The starting design is a nanobody directed at D,D-heptose 1,7-bisphosphate phosphatase from Lentisphaerota, shown here as what may be a single domain.

Target sequence: MRQRYVFLDRDDTLIVDKQYLREPAGIEFTPRALEGLQRLQAAGYGLVLVTNQSGIGRGLLTENDLAAVHARLRELLARQGLALDAIYYCPHHPQDGCRCRKPATGMLEQACRDFAVDIAQSVMIGDSEADIRMGRAFGLATIQLRLDDSRPNHGADYLAADLAEAADWLLKRPPSPHGKHAEG

Starting nanobody: QVQLVESGGGSVQAGGSLRLSCAASGKIFSIKMYGWFRQAPGKEREGVAALTTRAGTTYYADSVKGRFTVSLDNAKNTVYLQMNSLKPEDTALYYCAASKVVITGWDNENYYDYWGQGTQVTVSA

A model of the two together, with the target as the first chain:
Amino acid sequence: MRQRYVFLDRDDTLIVDKQYLREPAGIEFTPRALEGLQRLQAAGYGLVLVTNQSGIGRGLLTENDLAAVHARLRELLARQGLALDAIYYCPHHPQDGCRCRKPATGMLEQACRDFAVDIAQSVMIGDSEADIRMGRAFGLATIQLRLDDSRPNHGADYLAADLAEAADWLLKRPPSPHGKHAEG
Amino acid sequence: QVQLVESGGGSVQAGGSLRLSCAASGKIFSIKMYGWFRQAPGKEREGVAALTTRAGTTYYADSVKGRFTVSLDNAKNTVYLQMNSLKPEDTALYYCAASKVVITGWDNENYYDYWGQGTQVTVSA
Repeated sequence: MRQRYVFLDRDDTLIVDKQYLREPAGIEFTPRALEGLQRLQAAGYGLVLVTNQSGIGRGLLTENDLAAVHARLRELLARQGLALDAIYYCPHHPQDGCRCRKPATGMLEQACRDFAVDIAQSVMIGDSEADIRMGRAFGLATIQLRLDDSRPNHGADYLAADLAEAADWLLKRPPSPHGKHAEG
Repeated sequence: QVQLVESGGGSVQAGGSLRLSCAASGKIFSIKMYGWFRQAPGKEREGVAALTTRAGTTYYADSVKGRFTVSLDNAKNTVYLQMNSLKPEDTALYYCAASKVVITGWDNENYYDYWGQGTQVTVSA
């Protein structure tokens, strides 16, 4: 049975970017993030984080630091009735040439190995060009968050101020054939 | 609440085989991943193998690839670790663990929500 998923960037999408966050106490949700995710989960979307965490490869935080941040994140989400199905992260230095660092699609490929993903009914939501390029390359619908007007449009299918607006758009549209199949 | 109970440990000579079992009970439908960990005397606990519950994808530490196989019997809610070609360095207390989330860091114990009591495996030269 295939399920639709929201694939989320972490920094400046779900939580405010704190530049190599290693302290659980530093978690701060972006405006209306919880409201948006509650609506998407209630509509039957699975929730999956996909995040570049080059601070590990750069030696600026450890795997255990990241696990502590993510444990707190999961606890805070659970208090709001939210549960992530998966957390995928790329720990590599940008110069390592790995396949998992966004905009490469390795983390989404892993998600499809771990879950029965309905790509055509799923979405990538993020704030950066890497997020949008990854989502498009994988055949996902793409929503770019623009938390302020200074950020360029990277060619996403929709531009939203926050996750609640992203949810508005996603829940109003009919099922999309944005997967990797040709339009007839 | 999830409970995990390991069994199947014991003593074996190098080159031998053992199969560990982990019976899961409670609210197990929330479990997205099972993991096997081990701790040798005087060493930190390390990840050995993991399995995702939705698609059955498996992960292995390099030190056990080709020798160990993790599997899940959904009907019995039991996770197995088949250990072949055992070596003295495989001697350890083996733990079953479960997580409500699939994670890239499958071998990092801090992502796992539930733990068993452990079962001893001793491999003699």

Residues are numbered sequentially along each chain, without an antibody numbering scheme. The nanobody's CDR3 pairs backbone to backbone with target D85 and I87, at a strand, and extends over the helix carrying target N64, A67, H70 and R74. CDR2 meets target Q110, R113, D114 and F115, while K32 in CDR1 forms a salt bridge with target D85.

Every structure and outcome here is a prediction, with no binding measurement behind it. Each mutant is built on the best design so far, called the reference, and compared with it. Residues belong to the nanobody unless marked as the target's.

## Mutant 1

Problem: How does D113Y in CDR3 fare?

Solution: It is computed to be strongly unfavorable. D113 forms a salt bridge with target R74, whereas the uncharged tyrosine finds no lasting contact. Losing the charge pair is the likely cost.

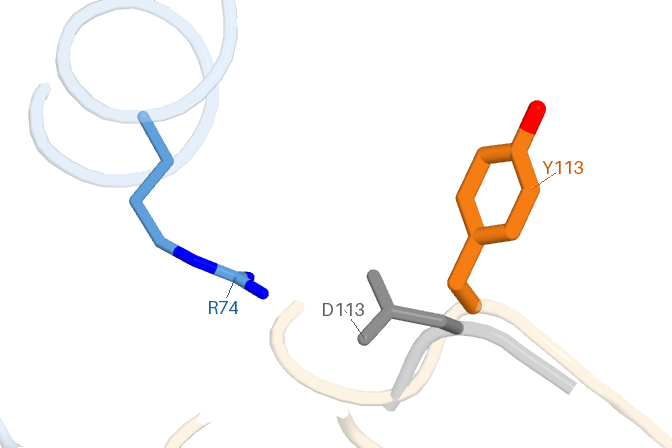
D113Y beside target R74, with the old side chain gray, the new one orange and target residues blue. The close-ups each come from a single predicted structure, whose polar contacts are dashed; a bond that most other predictions lack is treated as absent in the text.

## Mutant 2

Problem: What follows from Y59L in CDR2 with V101Y in CDR3?

Solution: The pair comes out far behind in the prediction. Y59 hydrogen-bonds to target Q110 and D114, but leucine engages neither. Y101 retains valine's packing on target R74, A86 and I87 and adds target D85, while T52 and T57 lose their contacts. A loosened CDR2 may be responsible, though neither replacement is tested alone.

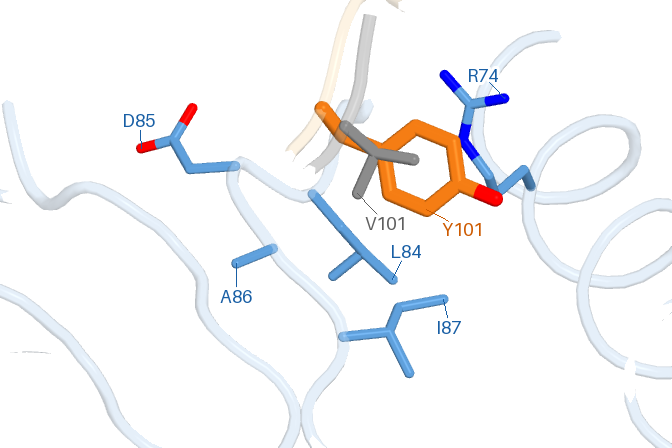
V101Y with target R74, D85, A86 and I87.

## Mutant 3

Problem: What does T104K do in CDR3?

Solution: This mutant scores far below the reference. Lysine preserves the backbone pairing with target I87 and the packing on target Y89, but loses threonine's hydrogen bond to the Y89 backbone. V101 and I103 also slip off target I87, suggesting that the long side chain disturbs the strand's fit.

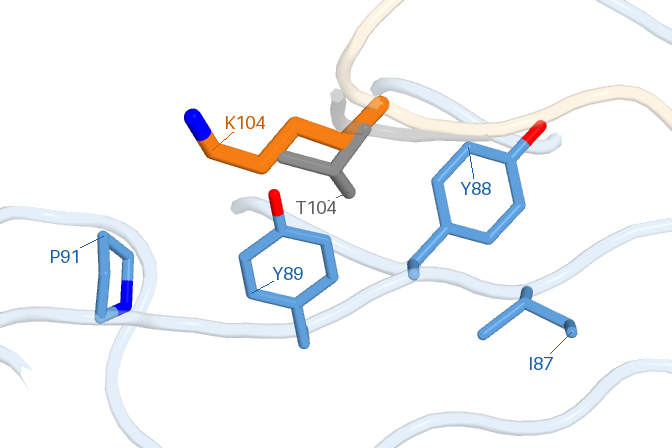
T104K near target I87, Y88 and Y89.

## Mutant 4

Problem: How do Y111H and D113P perform together in CDR3?

Solution: The prediction puts them far behind. In the reference, Y111 rests on target A67 and H70 and hydrogen-bonds to the latter, while D113 pairs with target R74. The mutant cannot be placed reliably, so its contacts are unknown. Altering both of these links to the helix plausibly undermines the fit.

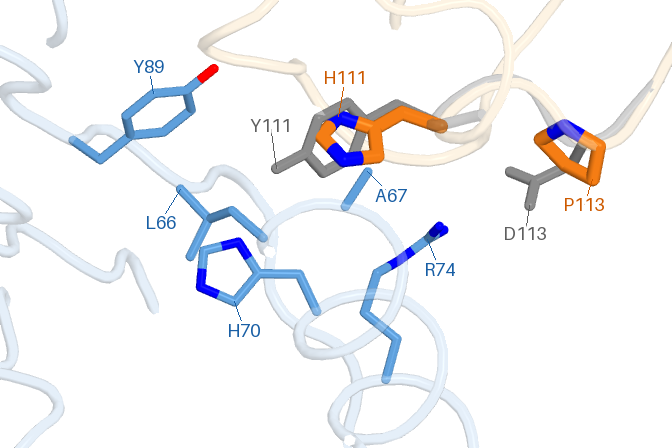
Y111H and D113P laid onto the earlier pose, near target A67, H70 and R74.

## Mutant 5

Problem: What is the effect of R54A in CDR2 with D107Y in CDR3?

Solution: The combination is computed to be favorable and becomes the reference. Alanine packs against target F115 as arginine does. D107 has no stable partner, but tyrosine hydrogen-bonds to target E63. Removing a negative charge near that glutamate may also help, although the credit cannot be divided between the replacements.

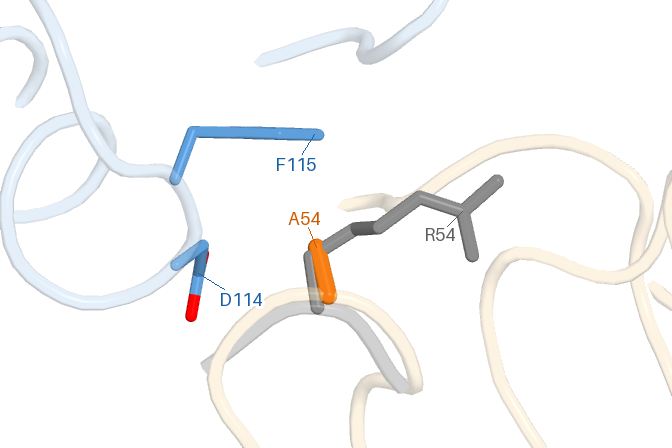
R54A beside target D114 and F115.

## Mutant 6

Problem: How does V102M in CDR3 compare?

Solution: It scores below the reference. Both residues pair with the backbone of target D85 and I87 and pack against target A86, Y88, D114 and F115. The contacts therefore leave the drop unexplained; compact, β-branched valine may simply suit a strand better.

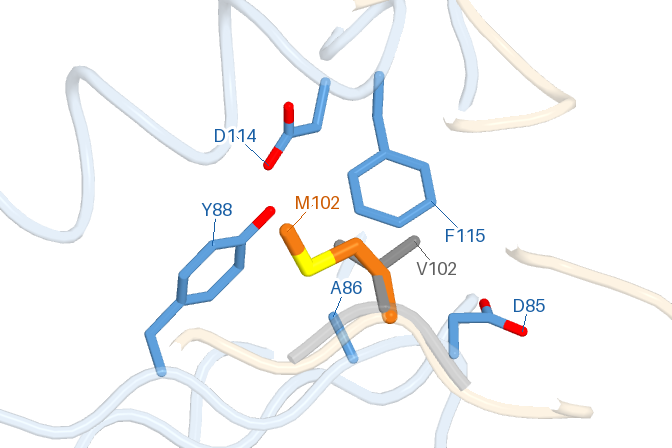
V102M among target D85, A86, Y88, D114 and F115.

## Mutant 7

Problem: What happens with A55L in CDR2?

Solution: Leucine comes out ahead in the prediction and is carried forward. Alanine touches only target D114, while leucine also reaches target F115 and A116. Burying more nonpolar surface probably accounts for the gain.

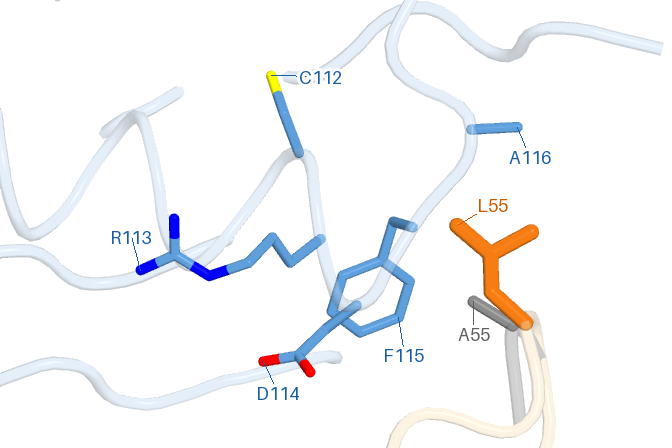
A55L beside target D114, F115 and A116.

## Mutant 8

Problem: Where do T104S and D113S leave the design?

Solution: Together they are computed to be highly unfavorable. S104 merely grazes target E63 and Y89, without threonine's hydrogen bonds to the strand. S113 trades the salt bridge to target R74 for a hydrogen bond to the backbone of target D96. These changed partners suggest that the nanobody has shifted.

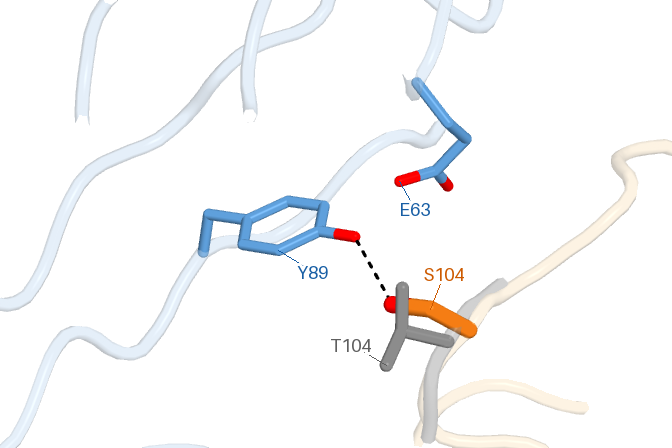
T104S near target E63 and Y89, with the old binder laid onto the new pose.

## Mutant 9

Problem: How does L55G in CDR2 fare alongside N110L in CDR3?

Solution: The mutant falls behind in the prediction. Glycine makes a backbone hydrogen bond with target D114 but gives up leucine's packing. L110 exchanges a hydrogen bond to target N64 for contact with target A67. The lost packing at 55 is a plausible cause, though it is not isolated.

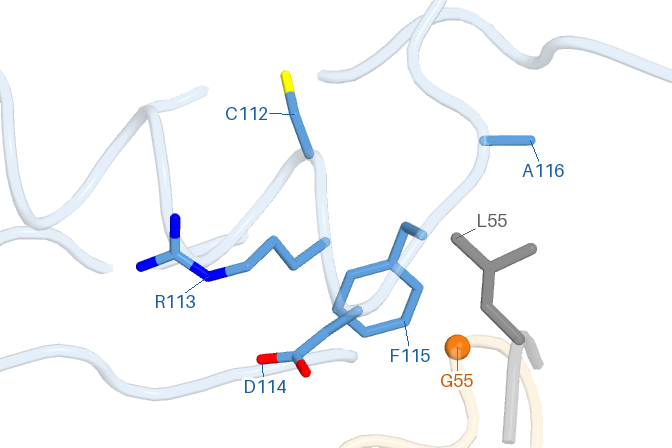
L55G beside target D114, F115 and A116.

## Mutant 10

Problem: What comes of Y59F in CDR2 with N108L in CDR3?

Solution: The pair scores about level with the reference and is not adopted. Phenylalanine still lies against target Q110, without tyrosine's hydrogen bonds. L108 packs on target E63 instead of bonding to target N64, and T57 gains a hydrogen bond to target D114. The lost bonds may be dispensable, or offset by the new contacts.

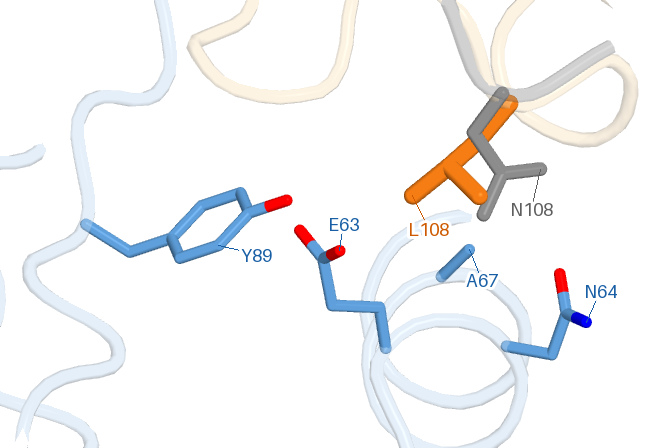
N108L near target E63 and N64.

## Mutant 11

Problem: What results from T52R in CDR2 with D113S in CDR3?

Solution: The computed effect is unfavorable. R52 adds a salt bridge to the packing that threonine makes on target D114, but S113 loses the bridge to target R74, and V102 leaves target D114. The new charge pair apparently fails to make up for these losses.

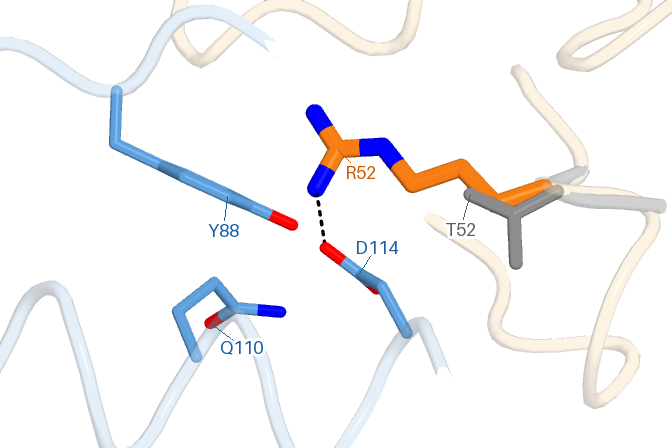
T52R with target Y88, Q110 and D114.

## Mutant 12

Problem: How does L55Y in CDR2 turn out?

Solution: Tyrosine scores far below leucine. It keeps target F115 and A116 but packs on target R113 in place of D114. A54 loses target F115, and Y59 stops packing on target Q110. The large, rigid ring may push the loop out of position.

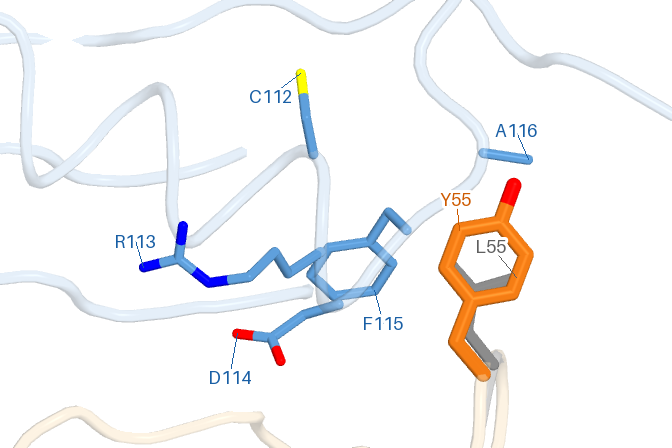
L55Y beside target R113, D114, F115 and A116.

## Mutant 13

Problem: What about L55H combined with N110L?

Solution: This mutant comes out behind in the prediction. Histidine retains leucine's partners and adds packing and a hydrogen bond to target R113, while A54 loses target F115. L110 again swaps target N64 for A67. The contacts offer no clear explanation, though a polar ring may suit the patch at 55 less well than leucine.

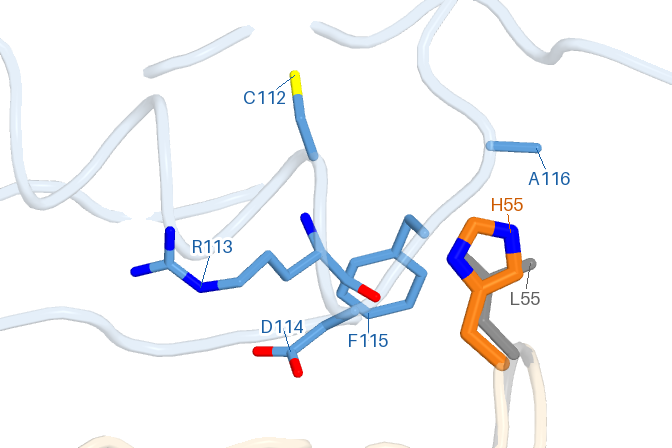
L55H with target R113, D114, F115 and A116.

## Mutant 14

Problem: How do I103W and G105L fare in CDR3?

Solution: They score far below the reference. I103 packs on target I87 and Y89, whereas tryptophan lies against target H70, R74 and I87. L105 presses on target Y89, which glycine only brushes. Y107 and N108 lose their hydrogen bonds, and K100 approaches the likewise positive target R74. The added bulk probably distorts CDR3.

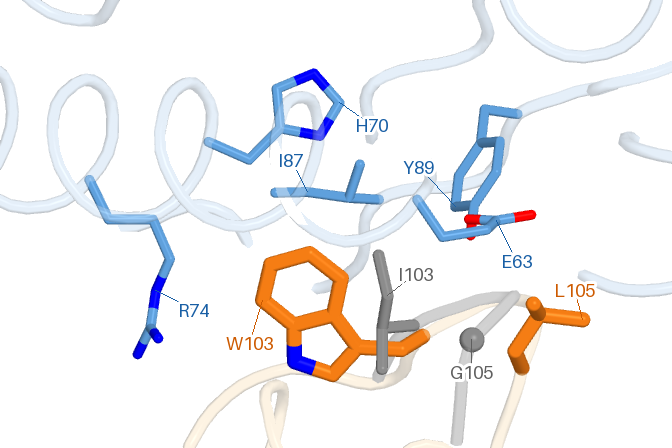
I103W and G105L near target H70, R74, I87 and Y89.

## Mutant 15

Problem: What does I103T do together with N110L?

Solution: The pair is computed to be favorable and becomes the reference. Threonine gives up packing on target Y89 but stays against target I87 and hydrogen-bonds to its backbone. L110 leaves target N64 for the nonpolar target A67 and A68, and Y107 gains a hydrogen bond to target Y89. Either replacement could contribute; N110L also appears in losing mutants, but never alone.

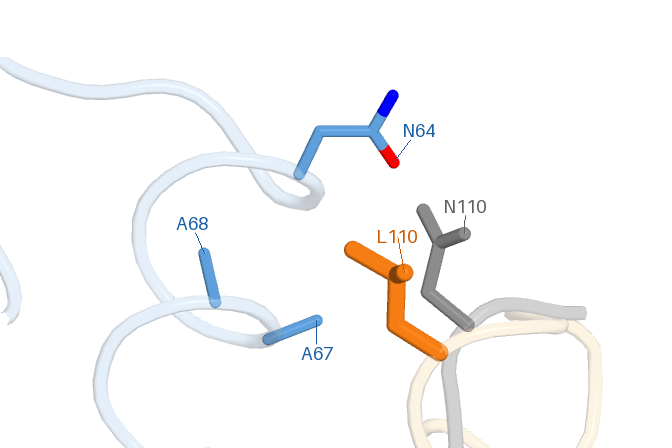
N110L beside target N64, A67 and A68.

## Mutant 16

Problem: What is the outcome of Y59S in CDR2 with T103K in CDR3?

Solution: The prediction places this mutant far behind. The reference uses Y59 to bond with target Q110 and D114, and T103 to bond with target I87. No trustworthy pose emerges for the mutant. Losing the ring and bringing a positive charge near target R74 are both possible causes.

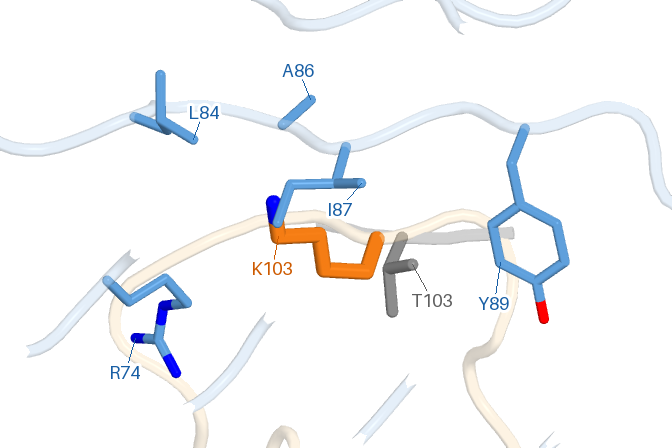
T103K laid onto the earlier pose, near target R74, I87 and Y89.

## The best design

Mutant 15 is the best overall, carrying R54A, A55L, I103T, D107Y and N110L. It scores far above the starting nanobody, and its interface is predicted with confidence.

Final sequence: QVQLVESGGGSVQAGGSLRLSCAASGKIFSIKMYGWFRQAPGKEREGVAALTTALGTTYYADSVKGRFTVSLDNAKNTVYLQMNSLKPEDTALYYCAASKVVTTGWYNELYYDYWGQGTQVTVSA

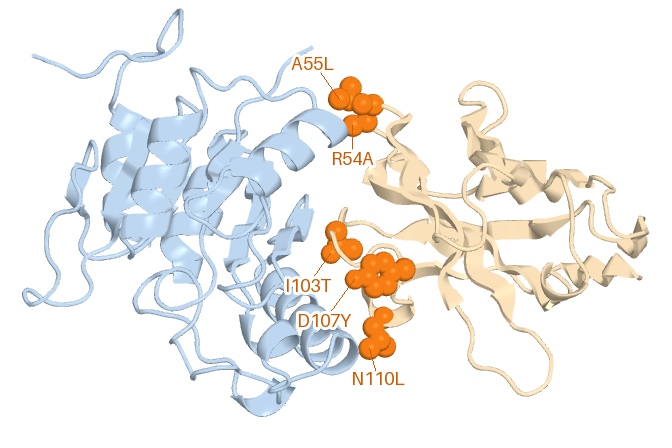
The final complex, with the target pale blue, the nanobody pale orange and side chains that differ from the start as orange spheres.

## What the target wants

The predictions favor compact, β-branched residues along the target's strand: V101, V102, T103 and T104, with the threonines hydrogen-bonding to its backbone. Against the neighboring helix, they favor an acidic residue at 113 for target R74. The best design also places Y107 by target E63, L110 over target A67 and A68, and Y111 on target H70, though their individual contributions are unresolved.

In CDR2, the predictions favor a medium-sized aliphatic side chain at 55, covering target D114, F115 and A116. They also appear to favor an aromatic ring at 59 against target Q110, where the hydroxyl may be optional.

The changes to avoid, according to these models, are removing the charge at 113, placing long or bulky side chains along the strand, and putting a ring or glycine at 55, although of those last options only tyrosine is tested alone.